# Editing a minibinder against a Mut7-C RNAse domain-containing protein

The target is a bacterial Mut7-C RNAse domain-containing protein.

Target sequence: MKQSRELRFSAERTLGKLAKWLRILGFDTSFEPETDGQPYIEPGRIQLTRIRDRKKDKLPEKRIFITSDHYIEQLRQVLQSLKIEPLELCPFSRCIRCNHLIEMADKTDVLGKVPDFIWETHDVFHICRRCNKIYWPGSHTKRSLDNIQRLFDD

Starting binder sequence: SKEELRESGKKFLKLGKKGKPDFREVFKNVKDLSEEEREVFRDFLRKVFKEAGKEEYANLSDEELSEKILEPKGYLIFIKKVVLLLF

Modelled complex:
């Protein structure tokens, strides 16, 4: 891997599910509430929006205008518009709740913080140190992988 | 075996930033790894391909293995196994 870009996104309020899935794919994605009708664009982030606004057209920030109402098509549009390759994906590396990178946790450190059945049947855990959400492999992981595979099957 | 793959995967994740699962950083910094750490890296890759039914990939030379994992198809196989085992 000679060079990789750091793609960071800012998703407007109406694109919450798109933001979640970009985080699932491993991309740093802020999801901001609307504030007084003004765009909230952190410098260096690619803006994801469903609204064309002449005032926004004067901004130097890169934008993608999302055209579909369906989140899979929205996600496909983002991937295609930026020509994102599979090597740029790092699925499940980010907390879907708070956007921070998660960390591998010792099993003893999560005792009492997950259901006993889960603790007894799993030996790999990750934790978000920002919001303390704990992650482990499960059925939703498999379903998410099926969706990820469909993004590149065509 | 799946147990061996999972243990190898745990070791692989520890090559990143203090156990963080952003394994793109591992690929990015492979040249900075010690020889012992590079063996952990290659061992996990070979086990992933073997478990995916791609045994011919698991038997590639070190250089060829590195090229194969960087191809879109190879990488998608890799991330699928990593996610199912560890996340």
């Amino acid at each position: 891997m000679k060079q990789s870009r750091e793609l960071r996104f800012s998703a407007e309020r109406t694109l919450g599910k798109l933001a979640k899935w970009l985080r699932i794919l491993g991309f740093d994605t802020s999801f901001e509430p609307e504030t007084d009708g003004q765009p909230y664009i952190e410098p260096g982030r690619i803006q994801l929006t469903r609204i064309r606004d002449r005032k926004k057209d004067k901004l130097p920030e890169k934008r993608i205008f999302i055209t579909s109402d369906h989140y899979i098509e929205q996600l496909r549009q983002v991937l295609q518009s930026l020509k994102i390759e599979p090597l740029e994906l790092c699925p499940f590396s980010r907390c879907i709740r708070c956007n921070h990178l998660i960390e591998m946790a010792d099993k003893t450190d999560v005792l009492g913080k997950v259901p006993d059945f889960i603790w007894e049947t799993h030996d790999v855990f990750h934790i978000c140190r920002r919001c303390n959400k704990i992650y482990w492999p499960g059925s939703h992981t498999k379903r998410s992988l099926d969706n990820i595979q469909r993004l590149f099957d065509d | 075996s799946k147990e061996e793959l999972r243990e190898s995967g745990k070791k692989f994740l520890k090559l990143g930033k203090k156990g963080k699962p952003d394994f793109r950083e591992v690929f990015k910094n492979v040249k900075d790894l010690s020889e012992e750490e590079r063996e952990v890296f290659r061992d996990f890759l070979r086990k992933v391909f073997k478990e995916a039914g791609k045994e011919e990939y698991a038997n590639l030379s070190d250089e060829e293995l590195s090229e194969k994992i960087l191809e879109p198809k190879g990488y998608l196989i890799f991330i699928k196994k990593v996610v199912l085992l560890l996340f």

Every structure here is a prediction, and every effect on binding is computed from those structures rather than measured.

## 1. Mutant V83A

Val83, in helix 5 of the binder, rests against the target's Phe92, Thr141 and Leu145. V83A trims its branched side chain to a methyl group.

The mutant is predicted to bind better, and it becomes the best design so far. Ala83 still touches Phe92 and Leu145, although the Thr141 contact goes, as does one between the binder's Arg6 and the target's Val124. The lost contacts do not explain a gain, but a smaller side chain may let the helix settle more comfortably on this hydrophobic patch.

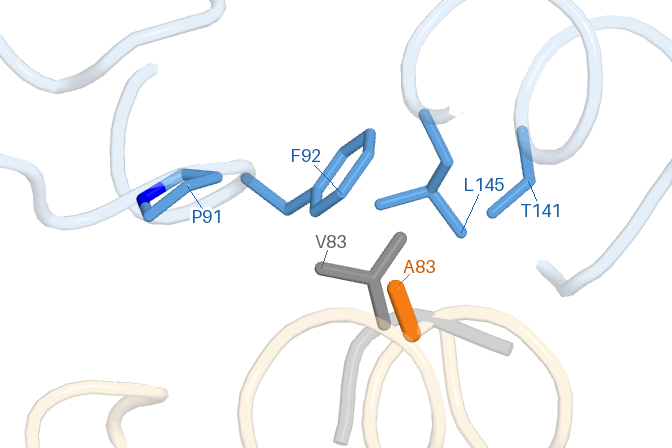
V83A, with the old side chain in gray, the new one in orange, and the target's Pro91, Phe92, Thr141 and Leu145 in blue. Here and below, any dashes link polar atoms that lie close in one sampled model; a bond that most other predictions lack is treated as absent in the text.

## 2. Mutant Y75F

Also in helix 5, the binder's Tyr75 lies against the target's Pro86 and Leu87 and hydrogen-bonds to the backbone of Leu89. Y75F keeps the ring and removes the hydroxyl.

This edit is predicted to diminish binding sharply and is discarded. Phe75 still meets Pro86 and Leu87 but cannot make the hydrogen bond. Hydrogen bonds from the binder's Arg24 and Phe87, to the target's Leu87 and Thr141 respectively, also disappear. The hydroxyl probably fixes the ring in a way that nonpolar contact alone cannot.

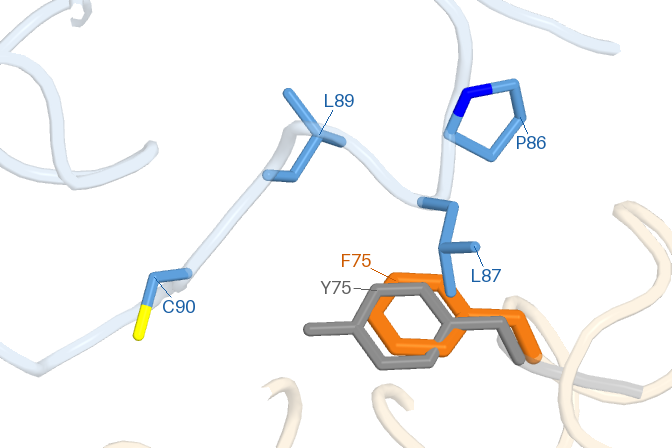
Y75F beside the target's Pro86, Leu87, Leu89 and Cys90.

## 3. Mutant L86S

At the end of helix 5, the binder's Leu86 touches the target's Val124. L86S exchanges it for a small polar residue.

By the model, the mutant is far less likely to bind, so leucine stays. Ser86 makes a backbone hydrogen bond with the target's His126 but gives up Val124. Elsewhere, the binder's Lys80 gains a salt bridge to the target's Asp146, while the binder's Pro21 and Arg24 lose contacts. The new polar interactions seem a poor substitute for covering a hydrophobic side chain.

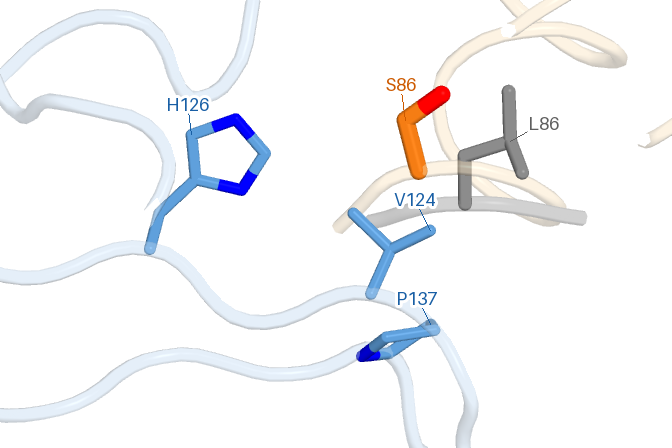
L86S with the target's Val124, His126 and Pro137.

## 4. Mutant F87E

The binder's last residue, Phe87, sits just beyond helix 5. It contacts the target's Phe92 and His126, and its backbone hydrogen-bonds to Thr141. F87E replaces the ring with a negatively charged side chain.

The edit is predicted to be very harmful and is dropped. The model cannot place this mutant on the target with confidence, so its contacts are unknown. Glutamate would presumably pay heavily to shed water in a largely nonpolar site, while losing the ring's packing.

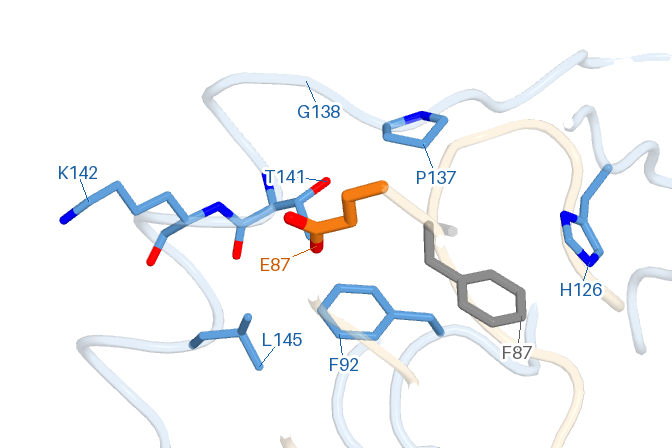
F87E, laid onto the earlier design's pose, among target residues including Phe92, His126 and Thr141.

## 5. Mutant K20R

Lys20, in the loop between the binder's first two helices, touches the target's Glu103. K20R preserves the positive charge but spreads it over a flat guanidinium group.

The model predicts a boost to binding, and K20R joins V83A in the best design so far. Arg20 lies against the target's Leu101 and hydrogen-bonds to the backbone of Ile102. Nearby, the binder's Lys18 gains a salt bridge to Glu103 and takes over from Gly19 in bonding to the backbone of the target's Met104. Arginine's reach and extra hydrogen-bond donors may seat the loop better, despite some contacts lost elsewhere.

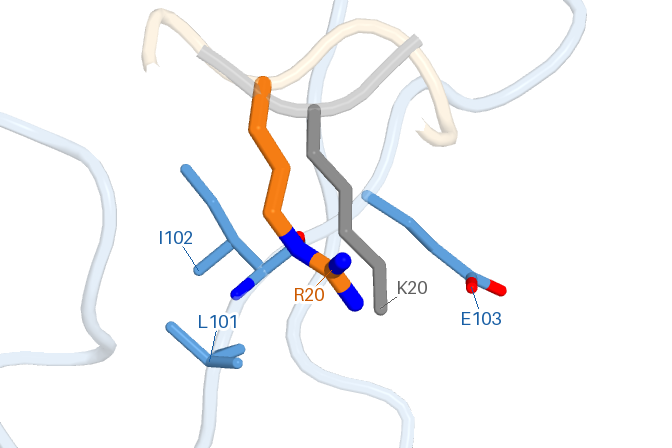
K20R next to the target's Leu101, Ile102 and Glu103.

## 6. Mutant R20Y

R20Y puts an uncharged aromatic residue at the same loop position, where the binder's arginine engages the target's Leu101 and the Ile102 backbone.

This mutant is predicted to bind worse, and Arg20 is retained. Tyr20 only grazes the target's Ile102, Glu103, Met104 and His126, and the binder's Lys18 and Arg6 both lose salt bridges. A stiff ring probably follows this stretch of the target less well than a long, flexible side chain.

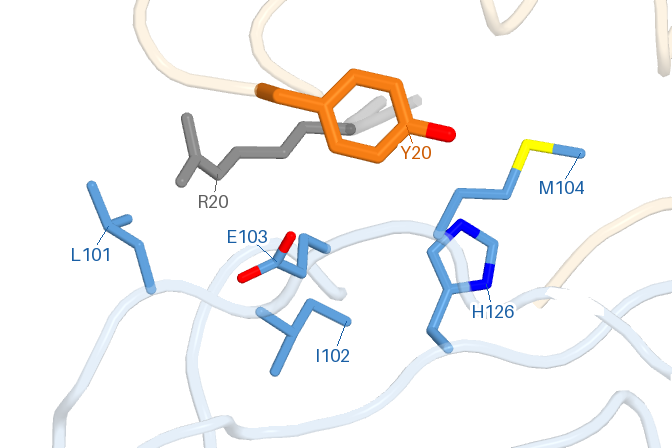
R20Y with the target's Leu101, Ile102, Glu103, Met104 and His126.

## 7. Mutant Y75F, with Arg20 present

Y75F is now made in a binder that carries K20R. Tyr75, in helix 5, still touches the target's Pro86 and Leu87 and bonds to the Leu89 backbone.

The edit is predicted to be harmful here too and is not kept. The ring contacts survive, but the Leu89 bond is lost, again together with the bond from the binder's Arg24 to the Leu87 backbone. A loss in both backgrounds strengthens the inference that the hydroxyl matters.

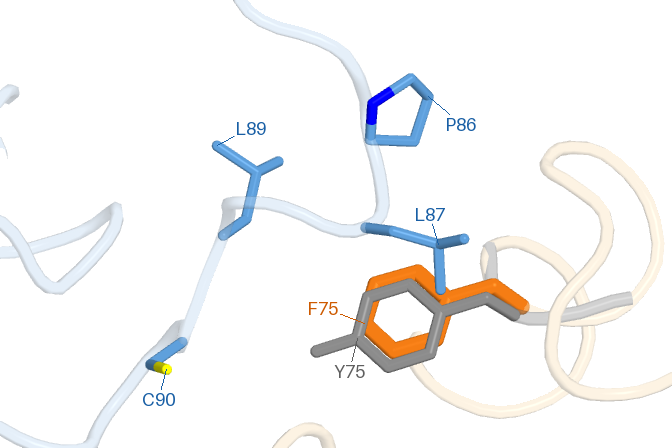
Y75F in the Arg20 design, near the target's Pro86, Leu87, Leu89 and Cys90.

## 8. Mutant P21L

The binder's loop residue Pro21 nestles against the target's Phe92 and Ser93. P21L introduces a larger hydrophobic side chain and frees the backbone from proline's ring.

Predicted binding is much worse, so proline remains. Leu21 merely brushes the target from Cys90 to Ser93, and its binder neighbours Arg20, Asp22 and Arg24 each lose an interaction, though Arg24 picks up contact with the target's Glu88. Proline likely holds the loop in a shape that serves all these residues.

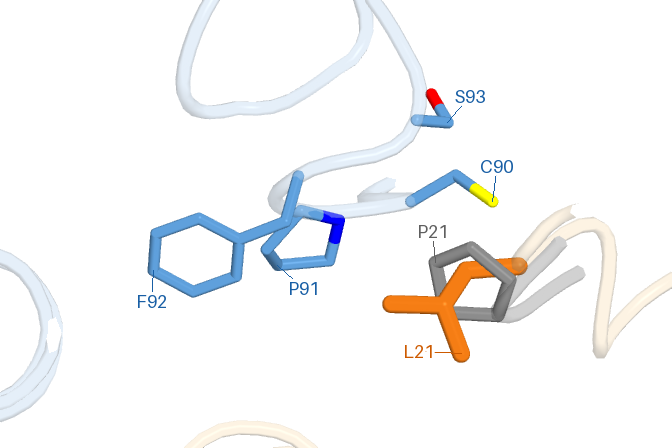
P21L alongside the target's Cys90, Pro91, Phe92 and Ser93.

## 9. Mutant P72L

Pro72, near the start of the binder's helix 5, contacts the target's Pro86. P72L makes the same exchange of proline for leucine here.

The model finds this mutant far less likely to bind, and it is set aside. Leu72 still touches Pro86, but the binder's Leu76, a turn along the helix, no longer does. At the far end, the binder's Leu86 gains contact with the target's Val124. Proline often suits the first turn of a helix, so replacing it may shift helix 5, although the contacts hardly explain so large an effect.

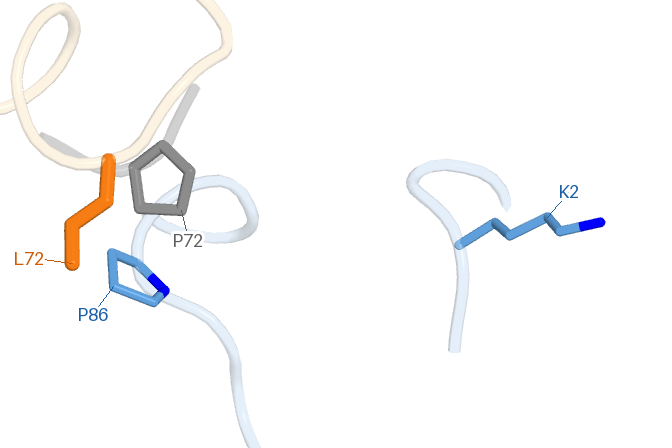
P72L with the target's Lys2 and Pro86.

## 10. Mutant Y75L

Y75L places an aliphatic side chain in helix 5, removing both the ring that meets the target's Pro86 and Leu87 and the hydroxyl that bonds to Leu89.

Binding is predicted to diminish greatly, and Tyr75 stays. Leu75 reaches Pro86 and Leu87 but offers the backbone no hydrogen bond, and the binder's Arg6 loses its salt bridge to the target's Asp123. Leucine and phenylalanine lack the same polar group, which suggests that hydrophobic contact is not enough at this position.

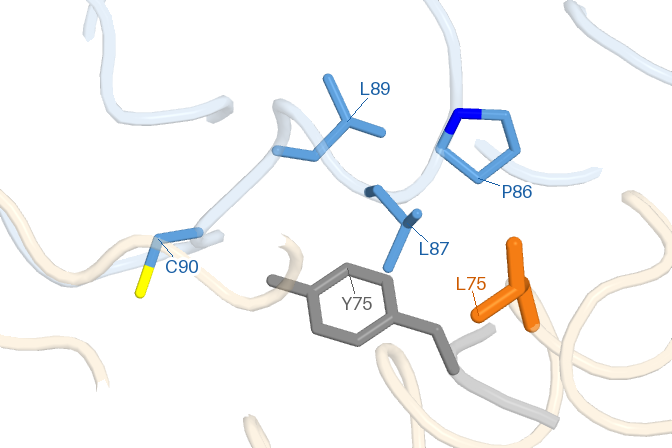
Y75L beside the target's Pro86, Leu87, Leu89 and Cys90.

## 11. Mutant F87H

In the best design so far, the terminal Phe87 touches the target's Phe92, Ile102 and His126, with a backbone hydrogen bond to Thr141. F87H substitutes a smaller, more polar ring.

The mutant is predicted to bind worse and is not carried forward. His87 keeps Phe92 and His126 and adds the target's Tyr135, but it leaves Ile102, and its backbone bonds to Gly138 instead of Thr141. The binder's Arg6 and Lys10 also lose their salt bridges to the target's Asp123. The site appears to prefer a fully nonpolar ring.

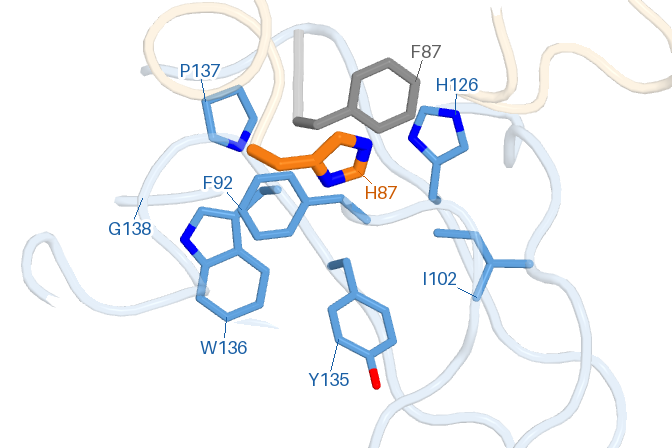
F87H among target residues including Phe92, Ile102, His126, Tyr135 and Gly138.

## 12. Mutant L86F

At this stage the binder's Leu86, at the end of helix 5, only skims the target's Val124, His126 and Pro137. L86F gives it a larger, aromatic side chain.

By the model, this mutant is more likely to bind, and L86F is added to the best design so far. Phe86 sits against Val124, with no contact changes elsewhere. The ring probably spans a gap that leucine scarcely bridges. That fits the serine result, since predicted binding at this position rises with hydrophobic size.

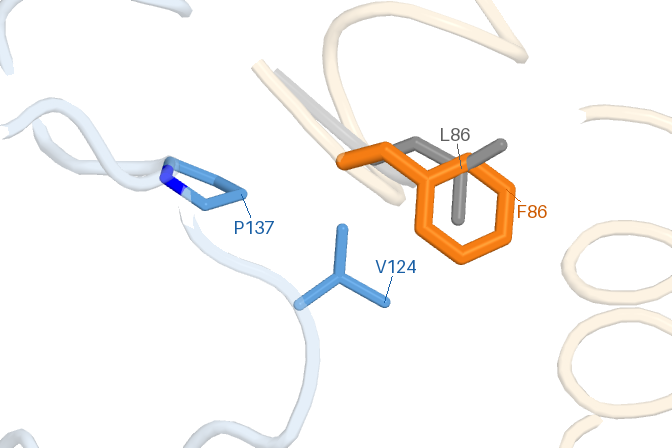
L86F next to the target's Val124 and Pro137.

## 13. Mutant A83F

Ala83, in the binder's helix 5, touches the target's Phe92 and Leu145. A83F adds a phenyl ring to its methyl group.

The edit is predicted to be harmful, so alanine is kept. Phe83 retains both contacts and reaches the target's Ser144 and Ile148. The binder's Leu76 gains contact with the target's Phe152, while the binder's Arg6 loses its salt bridge. More contact need not mean a better fit: alanine outperforms both valine and phenylalanine in the predictions, perhaps because bulk here disturbs how the helix sits.

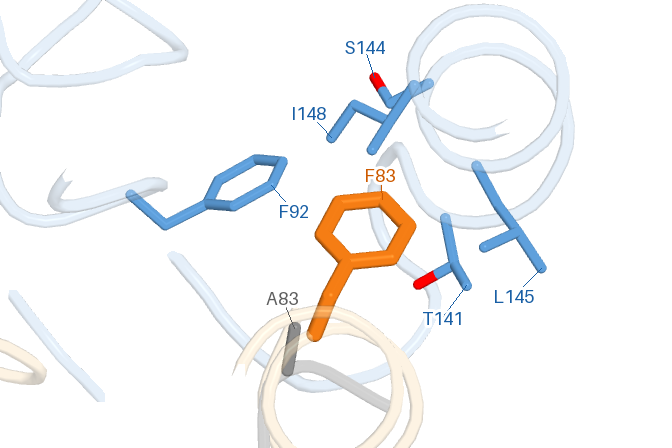
A83F with the target's Phe92, Thr141, Ser144, Leu145 and Ile148.

## 14. Mutant K80Q

The binder's Lys80, midway along helix 5, leans on the target's Leu145. K80Q shortens the side chain and removes its charge.

The edit is predicted to be harmless but no help, and the design keeps Lys80. Gln80 makes only glancing contact with Leu145. Neither that contact nor the positive charge seems to contribute much.

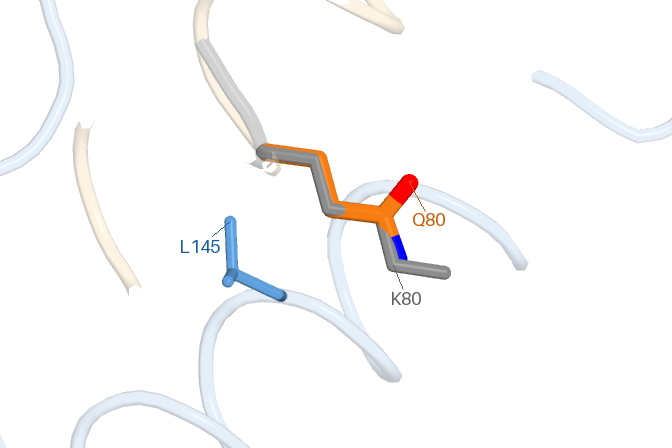
K80Q near the target's Leu145.

## 15. Mutant F87Y

F87Y adds a hydroxyl to the binder's terminal ring, which lies among the target's Phe92, Ile102 and His126 while its backbone bonds to Thr141.

The model rates the mutant less likely to bind, and Phe87 stays. Tyr87 keeps the Phe92, His126 and Thr141 interactions and even gains a hydrogen bond to His126, but it loses Ile102, as histidine does. Together with the glutamate result, this suggests that polar groups cost more here than their hydrogen bonds repay.

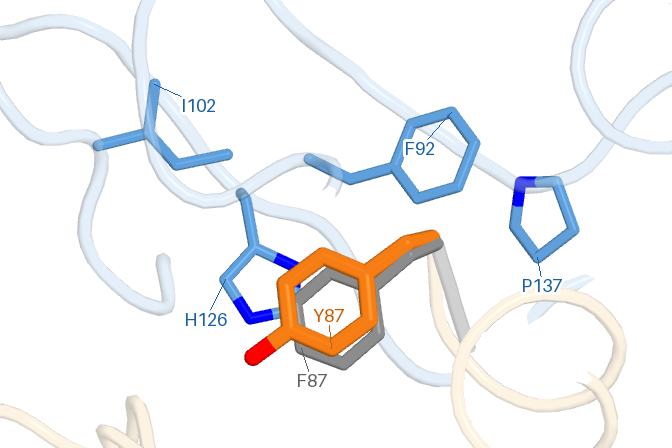
F87Y among the target's Phe92, Ile102, His126 and Pro137.

## 16. Mutant K18H

The binder's loop residue Lys18 touches the target's Glu103, forms a salt bridge with it, and pairs backbone to backbone with Met104. K18H swaps in a shorter, mostly neutral side chain.

The mutant is predicted to bind about equally well, and Lys18 is left in place. His18 loses the Glu103 interactions but preserves the hydrogen bond to Met104. The salt bridge therefore looks dispensable, as ion pairs near solvent often are.

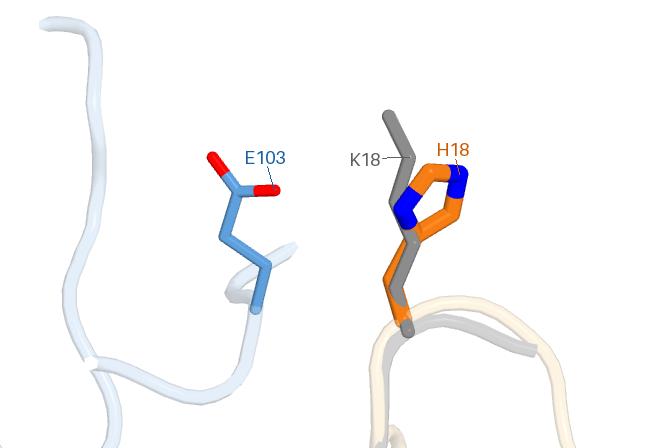
K18H beside the target's Glu103.

## The overall best design

The best design carries V83A, K20R and L86F. It is predicted to bind far better than the starting binder, and its interface is modelled with confidence.

Final sequence: SKEELRESGKKFLKLGKKGRPDFREVFKNVKDLSEEEREVFRDFLRKVFKEAGKEEYANLSDEELSEKILEPKGYLIFIKKVALLFF

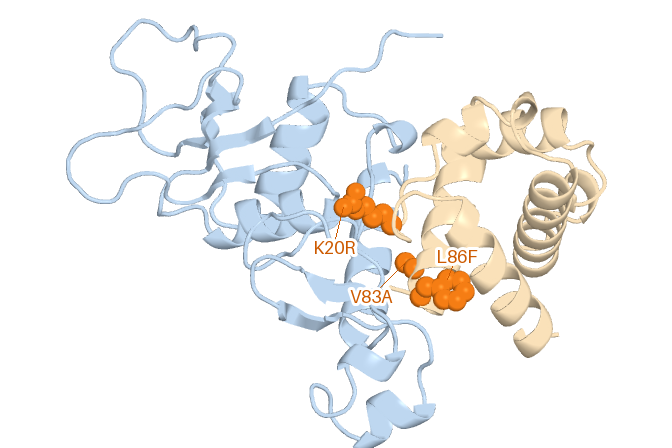
The final complex, with the target in pale blue, the binder in pale orange, and the side chains changed by K20R, V83A and L86F as orange spheres.

## What this target wants from a binder

The predictions favor an interface carried by the binder's helix 5, its terminal residue and the loop after helix 1. Along the helix, they favor side chains sized to each spot: a small alanine at 83 against the target's Phe92 and Leu145, and a large hydrophobic ring at 86 against Val124. At binder position 87, phenylalanine does best of the residues tried, fitting among the target's Phe92, Ile102 and His126.

The favored polar interactions are hydrogen bonds to the target's backbone, from the binder's Tyr75 to Leu89 and from its Arg20 to Ile102. Prolines are preferred to leucines at binder positions 21 and 72, probably for the shape they impose. Positions 18 and 80 each tolerate the one replacement tried.

The predictions argue against removing the Tyr75 hydroxyl, disturbing either proline, adding bulk at 83, placing tyrosine at 20, or introducing polar side chains at 86 or 87, even when a new hydrogen bond results.